The target is the bacterial ribosomal silencing factor RsfS.

Target sequence: MNQAQTQPASSGAAAPPIADDPDSLHALVLKSLDDDQAQDVVSIPLEGKTAIADHMVIASGRSSRQVAAIAQKLGERIKQGGFGSVRIEGLPAADWVLVDAGDVIVHVFRPEVRGFYNLERMWGFGDGASAGAA

Starting binder: SLLRILLKKEYLAELASEGVVENALEMLEKIKDEKIRKKVFKKIEDLIEDAREEMEEVVEKYKNSDSLREAMEEMPEIYKEYQKKIEKLVEENL

In silico complex, binder last:
Amino acid sequence: MNQAQTQPASSGAAAPPIADDPDSLHALVLKSLDDDQAQDVVSIPLEGKTAIADHMVIASGRSSRQVAAIAQKLGERIKQGGFGSVRIEGLPAADWVLVDAGDVIVHVFRPEVRGFYNLERMWGFGDGASAGAA
Amino acid sequence: SLLRILLKKEYLAELASEGVVENALEMLEKIKDEKIRKKVFKKIEDLIEDAREEMEEVVEKYKNSDSLREAMEEMPEIYKEYQKKIEKLVEENL
């Protein structure tokens, strides 16, 4: 089952992740980030234990204002979608905003802050998510 | 709830510790001599245990907090610390 290549990214960036289940919270999260033009979206499956989380999603915004807006709109869409309320951390500074949506944990960063923490390396280990993987 | 947030912190600390293990195994593959690799592995086991203890200390430090971000903010620093230690140890034995 492979539909991942129907919409490559419009820029030269890597293709955005696609959720397996279009009605899932994960799919809603990815669509919300895409609709608000979050950049460099990465989705890391968490092989988690019962009721912890299924995915960690990491994205960038171009400014603290955009980071905050992306995170707040995501929270609103999750609630409207029937997936319940979220916890949002990192406002008002918005250099790193964490949206805890239960089964999906979302991080929206300013790009320089994202590079500093590099959560992809620590928790995405094993698939070559590093820069310069040539 | 506070319990659910604590469980997330504990799980994420476990996963971060597994990240240290995966990095260590990747680095060990660079050592081709089997006897040297086994000797270095014994030293790496100590580093892995130390890293795990530090990750667990972060969870304990924030066990009564309803903030997930506070704990997650500290785990990458521990990971980077041990990544550097493991890398240096392996390089000294190539």

All structures and outcomes here are computed rather than measured, with each effect judged by comparing predicted interfaces.

## Variant 1: positions 8, 12 and 69

What happens with K to R at position 8 and L to F at position 12 in the binder's first helix, plus R to P at position 69 in its third?

Prediction: A large loss. No reliable pose emerges. Originally, K8 pairs with target D100, L12 lies against target W123, and R69's backbone hydrogen-bonds to target E89. Proline lacks a backbone NH and may break that link, though no edit is isolated. The starting binder remains the working design.

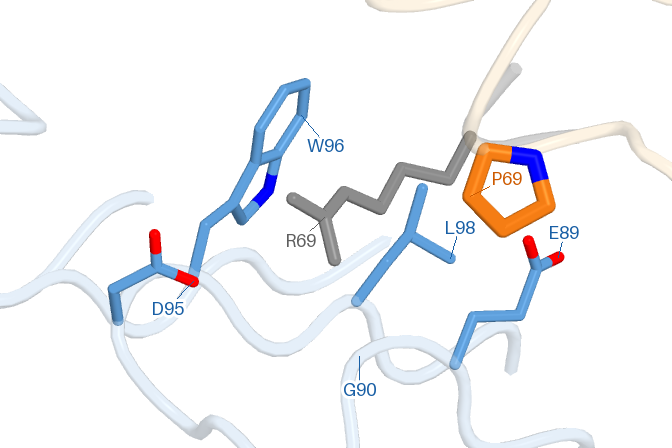
R to P at position 69, overlaid on the earlier pose near target E89 and W96, with the old side chain gray, the new orange and target residues blue. Here and below, any dashes link polar atoms that lie close in one sampled model; the text follows the consensus of the predictions, so the two can differ.

## Variant 2: positions 68 and 69

How do L to Y at position 68 and R to K at position 69 fare?

Prediction: Binding is expected to be much weaker. The binder cannot be placed reliably. Both original residues bond to target E89 through their backbones, and L68 rests on target L98, where tyrosine may be too bulky. Neither edit is kept.

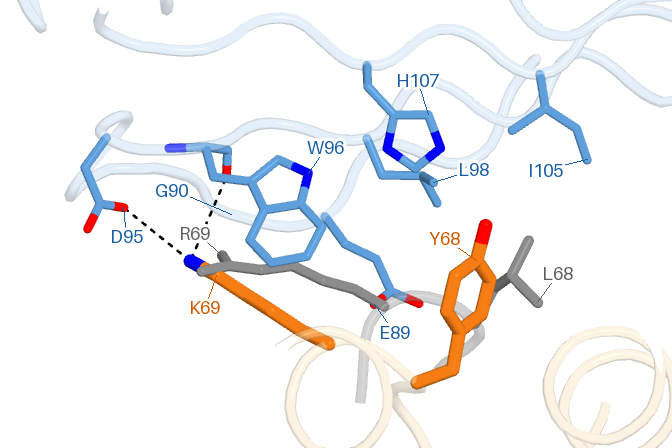
L to Y at position 68 and R to K at position 69, near target E89, W96 and L98.

## Variant 3: positions 11 and 19

What about Y to F at position 11 and G to M at position 19, both in the first helix?

Prediction: This is a far poorer predicted binder. Its pose is uncertain. Y11 originally lies along the target's L46 to I52 loop and bonds to the E47 backbone, while G19 grazes target M122 and F125. Removing a hydroxyl or adding bulk could be responsible, and both edits are dropped.

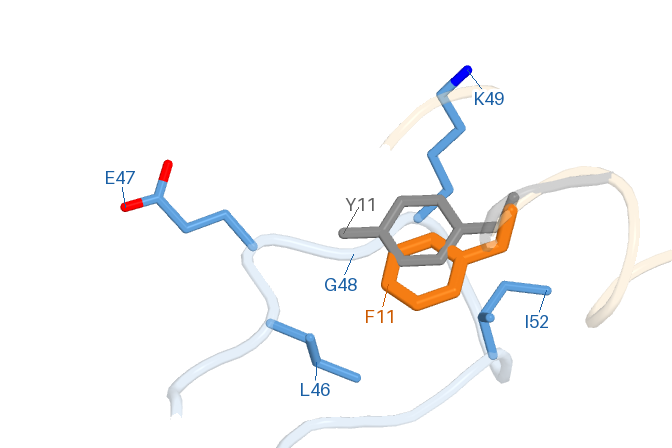
Y to F at position 11, overlaid on the earlier pose near target L46, E47 and I52.

## Variant 4: positions 14 and 73

What follows from E to Y at position 14 and E to Y at position 73?

Prediction: The pair is expected to hurt greatly. Y14 loses the glutamate's faint contact with target K49, while Y73, in the third helix, still meets target W96 and Y117. Binder A16 leaves target W123, but such small shifts hardly explain the loss. The working design stands.

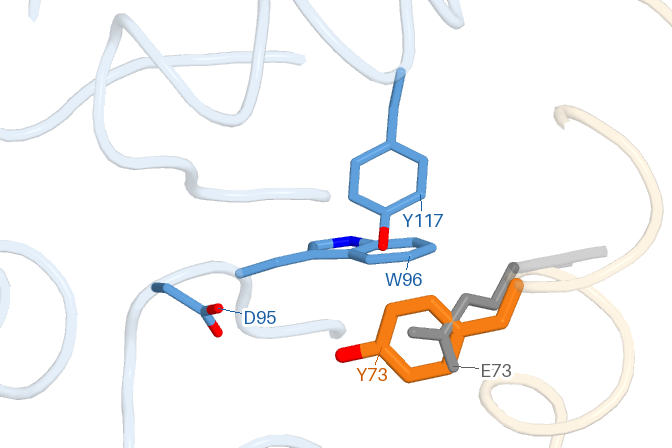
E to Y at position 73, beside target W96 and Y117.

## Variant 5: positions 5 and 68

How does the binder respond to I to L at position 5 and L to M at position 68?

Prediction: Predicted binding is far weaker. No dependable pose remains. I5, in the first helix, only brushes target R87, so L68's fit against target L98 seems the likelier casualty, though that is unproven. Both edits are discarded.

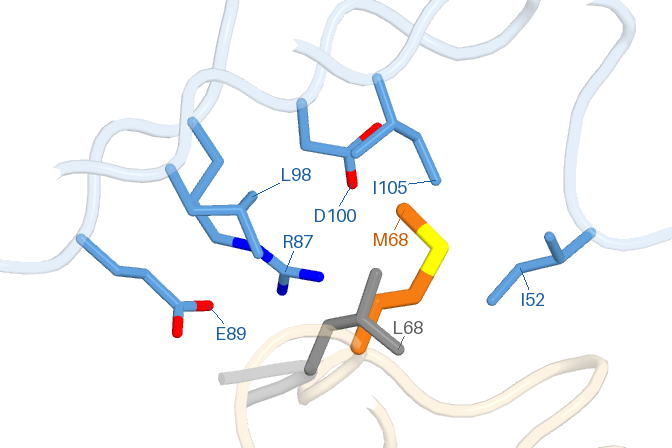
L to M at position 68, near target E89, L98 and D100.

## Variant 6: positions 69 and 70

What do R to Y at position 69 and E to D at position 70 do?

Prediction: They bring a predicted loss. Y69 keeps the bonds to target E89 and W96 but cannot form arginine's salt bridge with target D95, and D70 loses a light touch on E89. The pose shifts, costing first-helix hydrogen bonds to target G102 and W123. Neither edit carries forward.

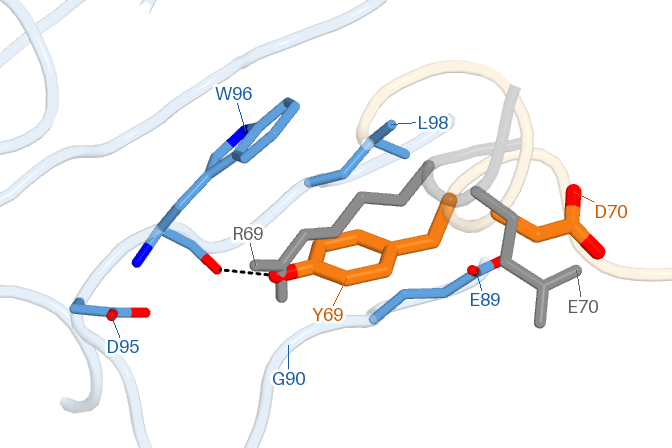
R to Y at position 69 and E to D at position 70, near target E89, D95 and W96.

## Variant 7: positions 73 and 77

What comes of E to R at position 73 and E to F at position 77, a turn apart on the third helix?

Prediction: The pair is expected to help. R73 keeps the contacts with target W96 and Y117. Where E77 hardly reached target F116, F77 lies against both F116 and Y117. Covering these aromatic rings plausibly contributes, though the edits share the credit. This becomes the working design.

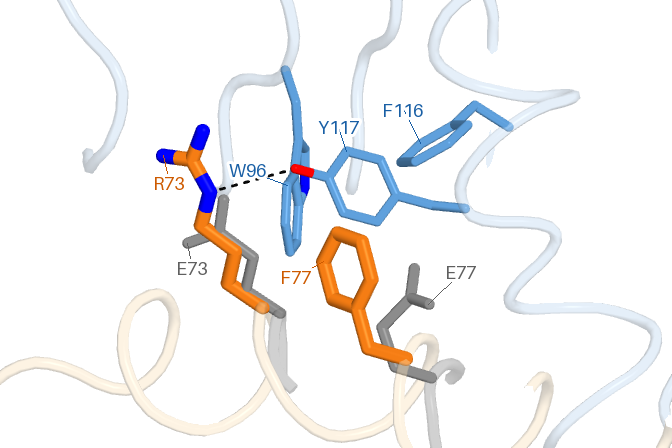
E to R at position 73 and E to F at position 77, by target W96, F116 and Y117.

## Variant 8: positions 66 and 79

What is the effect of D to E at position 66, in a binder loop, and Y to F at position 79, in the third helix?

Prediction: Predicted binding is essentially unchanged. E66 preserves the salt bridge with target R87, and F79 stays on target M122 while also reaching R121. Keeping the charge and the ring seems sufficient. Neither edit is adopted.

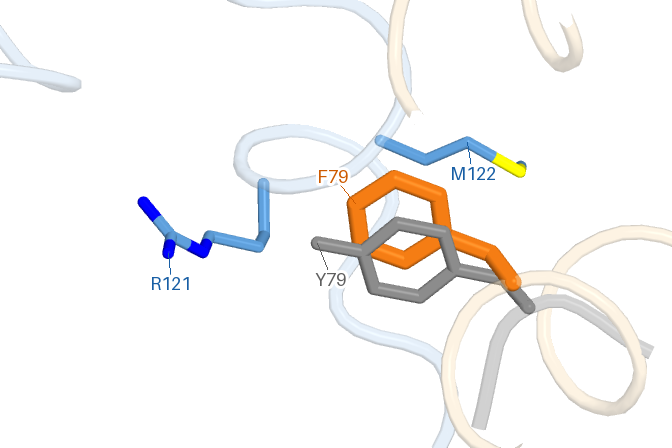
Y to F at position 79, beside target R121 and M122.

## Variant 9: positions 7, 12 and 19

How does the first helix take L to M at position 7, L to F at position 12 and G to L at position 19?

Prediction: The result is a large predicted loss. M7 stays on target I52, and L19 adds packing against target M122 and F125. F12 trades target M56 for I105 and loses the backbone hydrogen bond to W123. Binder A16 and M75 leave target M122, suggesting that added bulk pushes the surfaces apart. All are dropped.

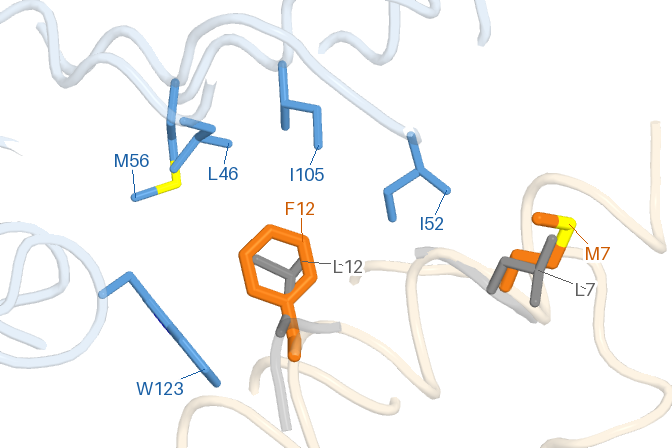
L to M at position 7 and L to F at position 12, near target I52, M56 and W123.

## Variant 10: positions 69 and 76

What happens with R to K at position 69 and P to A at position 76?

Prediction: This is a better predicted binder. K69 gives up the salt bridge with target D95 but keeps the bonds to E89 and W96 and adds L98. A76 touches target Y117 and M122 more lightly than proline did, so contacts explain little, though alanine may steady the third helix. Both join the working design. Lysine's acceptability here casts suspicion on Y68 in variant 2.

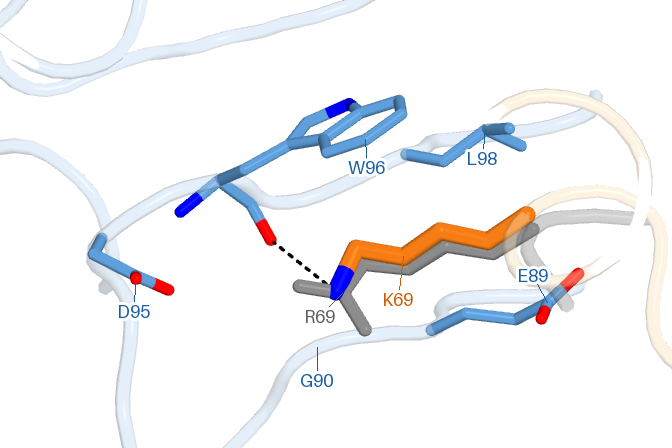
R to K at position 69, near target E89, W96 and L98.

## Variant 11: positions 4, 18 and 72

What about R to A at position 4, E to Q at position 18 and M to R at position 72?

Prediction: These edits are expected to hurt badly. The binder adopts a different pose. R4's links to target I52 and D103 vanish, and Q18 merely grazes target I44. M72 sat among target M56, H107 and W123, whereas R72 lies by F116, Y117 and M122. The original, largely nonpolar site probably disfavors a charge. Nothing is kept.

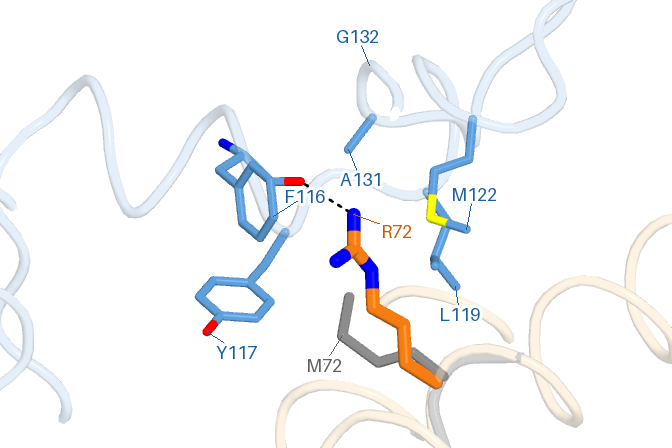
M to R at position 72, with the old binder overlaid on the new pose near target F116, Y117 and M122.

## Variant 12: position 72

How does M to F at position 72 fare alone?

Prediction: Predicted binding is much weaker. F72 keeps methionine's partners and adds target W96 and L98, while binder I5 and E22 lose target R87 and F125. The rigid ring may disturb the wider fit despite touching more. The working design keeps M72.

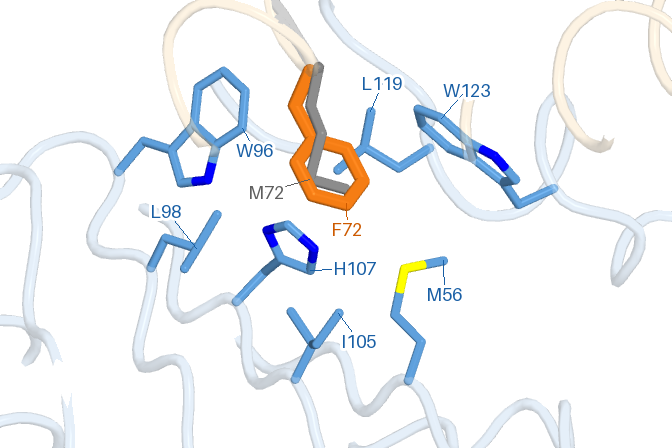
M to F at position 72, among target M56, W96, L98 and W123.

## Variant 13: position 11

What does Y to F at position 11 do alone?

Prediction: It is expected to make little difference. F11 loses the hydrogen bond to the target's L46 backbone but still rests on L46 and T50, and adds K49. The hydroxyl appears dispensable here, which points toward M19 in variant 3. Y11 stays.

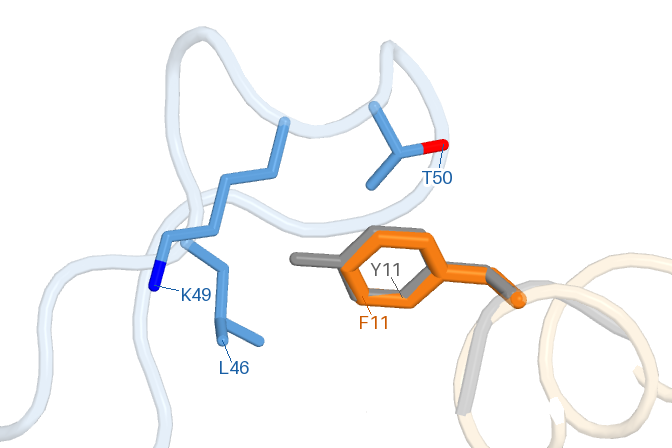
Y to F at position 11, beside target L46, K49 and T50.

## Variant 14: positions 7 and 8

What follows from L to I at position 7 and K to H at position 8?

Prediction: The pair makes a poorer predicted binder. Both positions still touch target I52. H8 gains target I105 but loses lysine's links to D100 and G102, and binder R4 switches from target D103 to D100. The ring may fit awkwardly, or branched isoleucine may suit the helix less. Both are discarded.

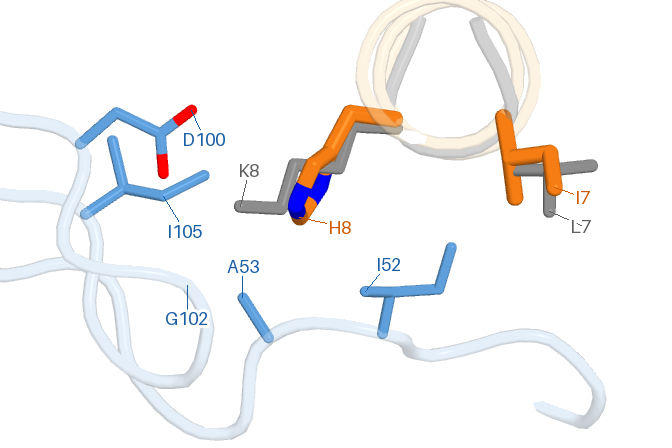
L to I at position 7 and K to H at position 8, near target I52, D100 and I105.

## Variant 15: position 8

What comes of K to E at position 8?

Prediction: The edit gives a predicted gain. E8 forfeits the salt bridge with target D100 but stays on I52, reaches I105 and hydrogen-bonds to the A53 backbone. Binder R4 takes over D100, as it also did in variant 14, so the new backbone bond may be what distinguishes glutamate. E8 enters the working design.

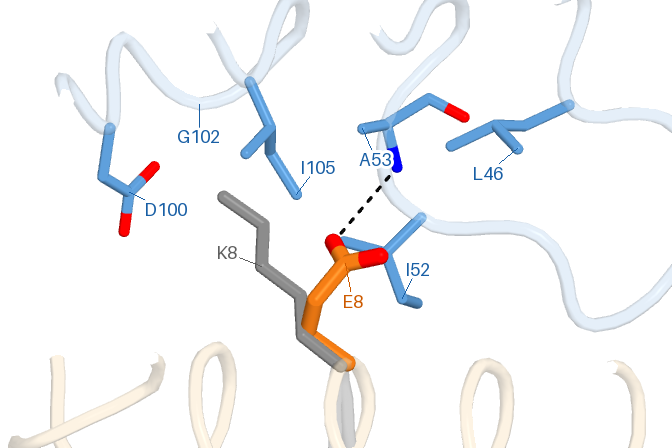
K to E at position 8, near target I52, A53 and D100.

## Variant 16: position 72

With E8 in place, what does M to F at position 72 do?

Prediction: It is expected to hurt severely. F72 trades target I105 for M56 while keeping W96, L98, H107 and W123. Binder E8 loses its bond to target A53, again suggesting effects beyond the edited site. M72 stays.

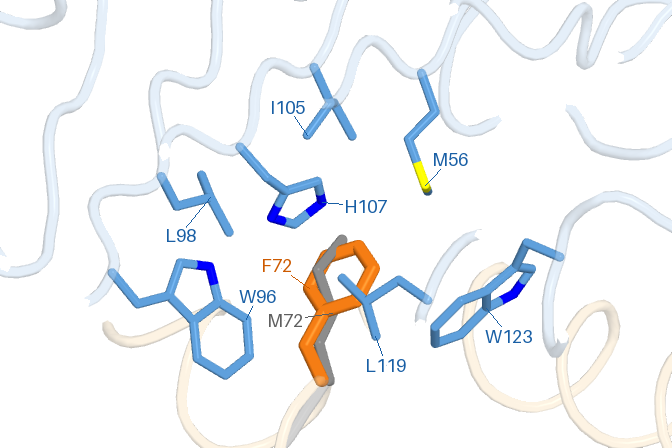
M to F at position 72, among target M56, W96, I105 and W123.

## Variant 17: positions 72, 79 and 83

What happens with M to F at position 72, Y to F at position 79 and Q to M at position 83, all on the third helix?

Prediction: Predicted binding is stronger. F72 keeps methionine's partners except target I105, and F79 stays on target R121 and M122. M83 lies against R121, which glutamine scarcely reached. Binder E8 loses its A53 bond, while R4 exchanges target D100 for bonds to the I52 and G102 backbones. Since F72 alone is unfavorable, its companions may help the helix settle, though the contacts do not show how. All three are kept.

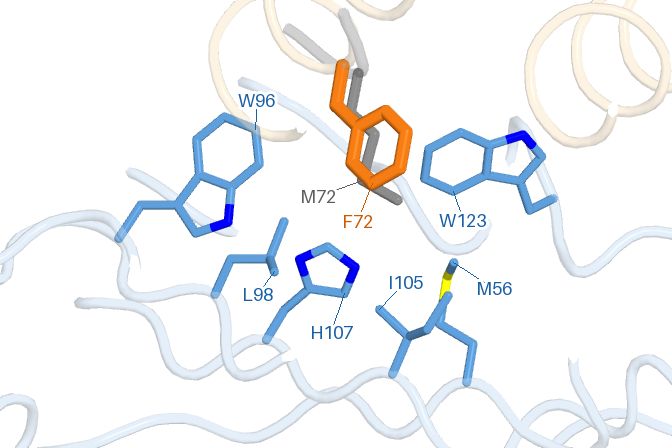
M to F at position 72, among target W96, L98, H107 and W123.

## The resulting design

Variant 17 is the best overall, a far better predicted binder than the start, with a confidently modelled interface. It carries E8, K69, F72, R73, A76, F77, F79 and M83.

Final binder: SLLRILLEKEYLAELASEGVVENALEMLEKIKDEKIRKKVFKKIEDLIEDAREEMEEVVEKYKNSDSLKEAFREMAFIFKEYMKKIEKLVEENL

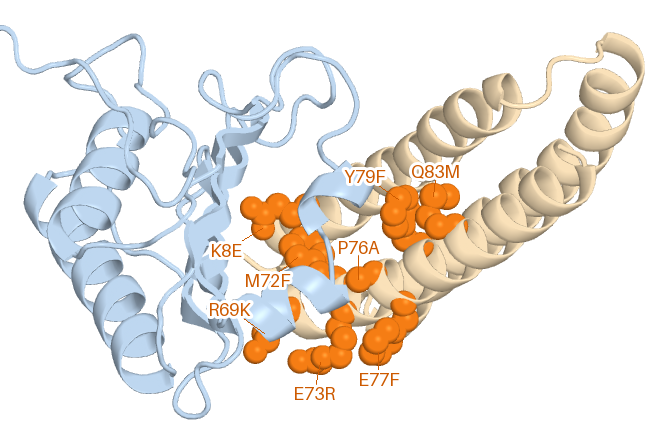
The whole complex, with the target pale blue, the binder pale orange and side chains that differ from the start as orange spheres.

## What RsfS wants from a binder

The predictions favor two binder helices covering the target's strands and its F116 to W123 helix. On the binder's first helix, they favor R4 and E8 by target I52, an aromatic ring at position 11, and leucine at 12 against target W123. Every variant enlarging position 12 or 19 is a predicted loss, although these edits never come alone.

On the third helix, the predictions favor keeping the backbone bonds from positions 68 and 69 to target E89, with leucine at 68 and lysine or arginine at 69. Proline and tyrosine at 69 appear only in predicted losses. Position 72 suits a nonpolar side chain against target W96, L98, H107 and W123, with phenylalanine favored only alongside F79 and M83, which cover target R121. R73, A76 and F77 suit the patch around target F116 and Y117.

Salt bridges to target D95 and D100 appear expendable. The predictions favor overall fit, and disfavor adding bulk simply to touch more of the target.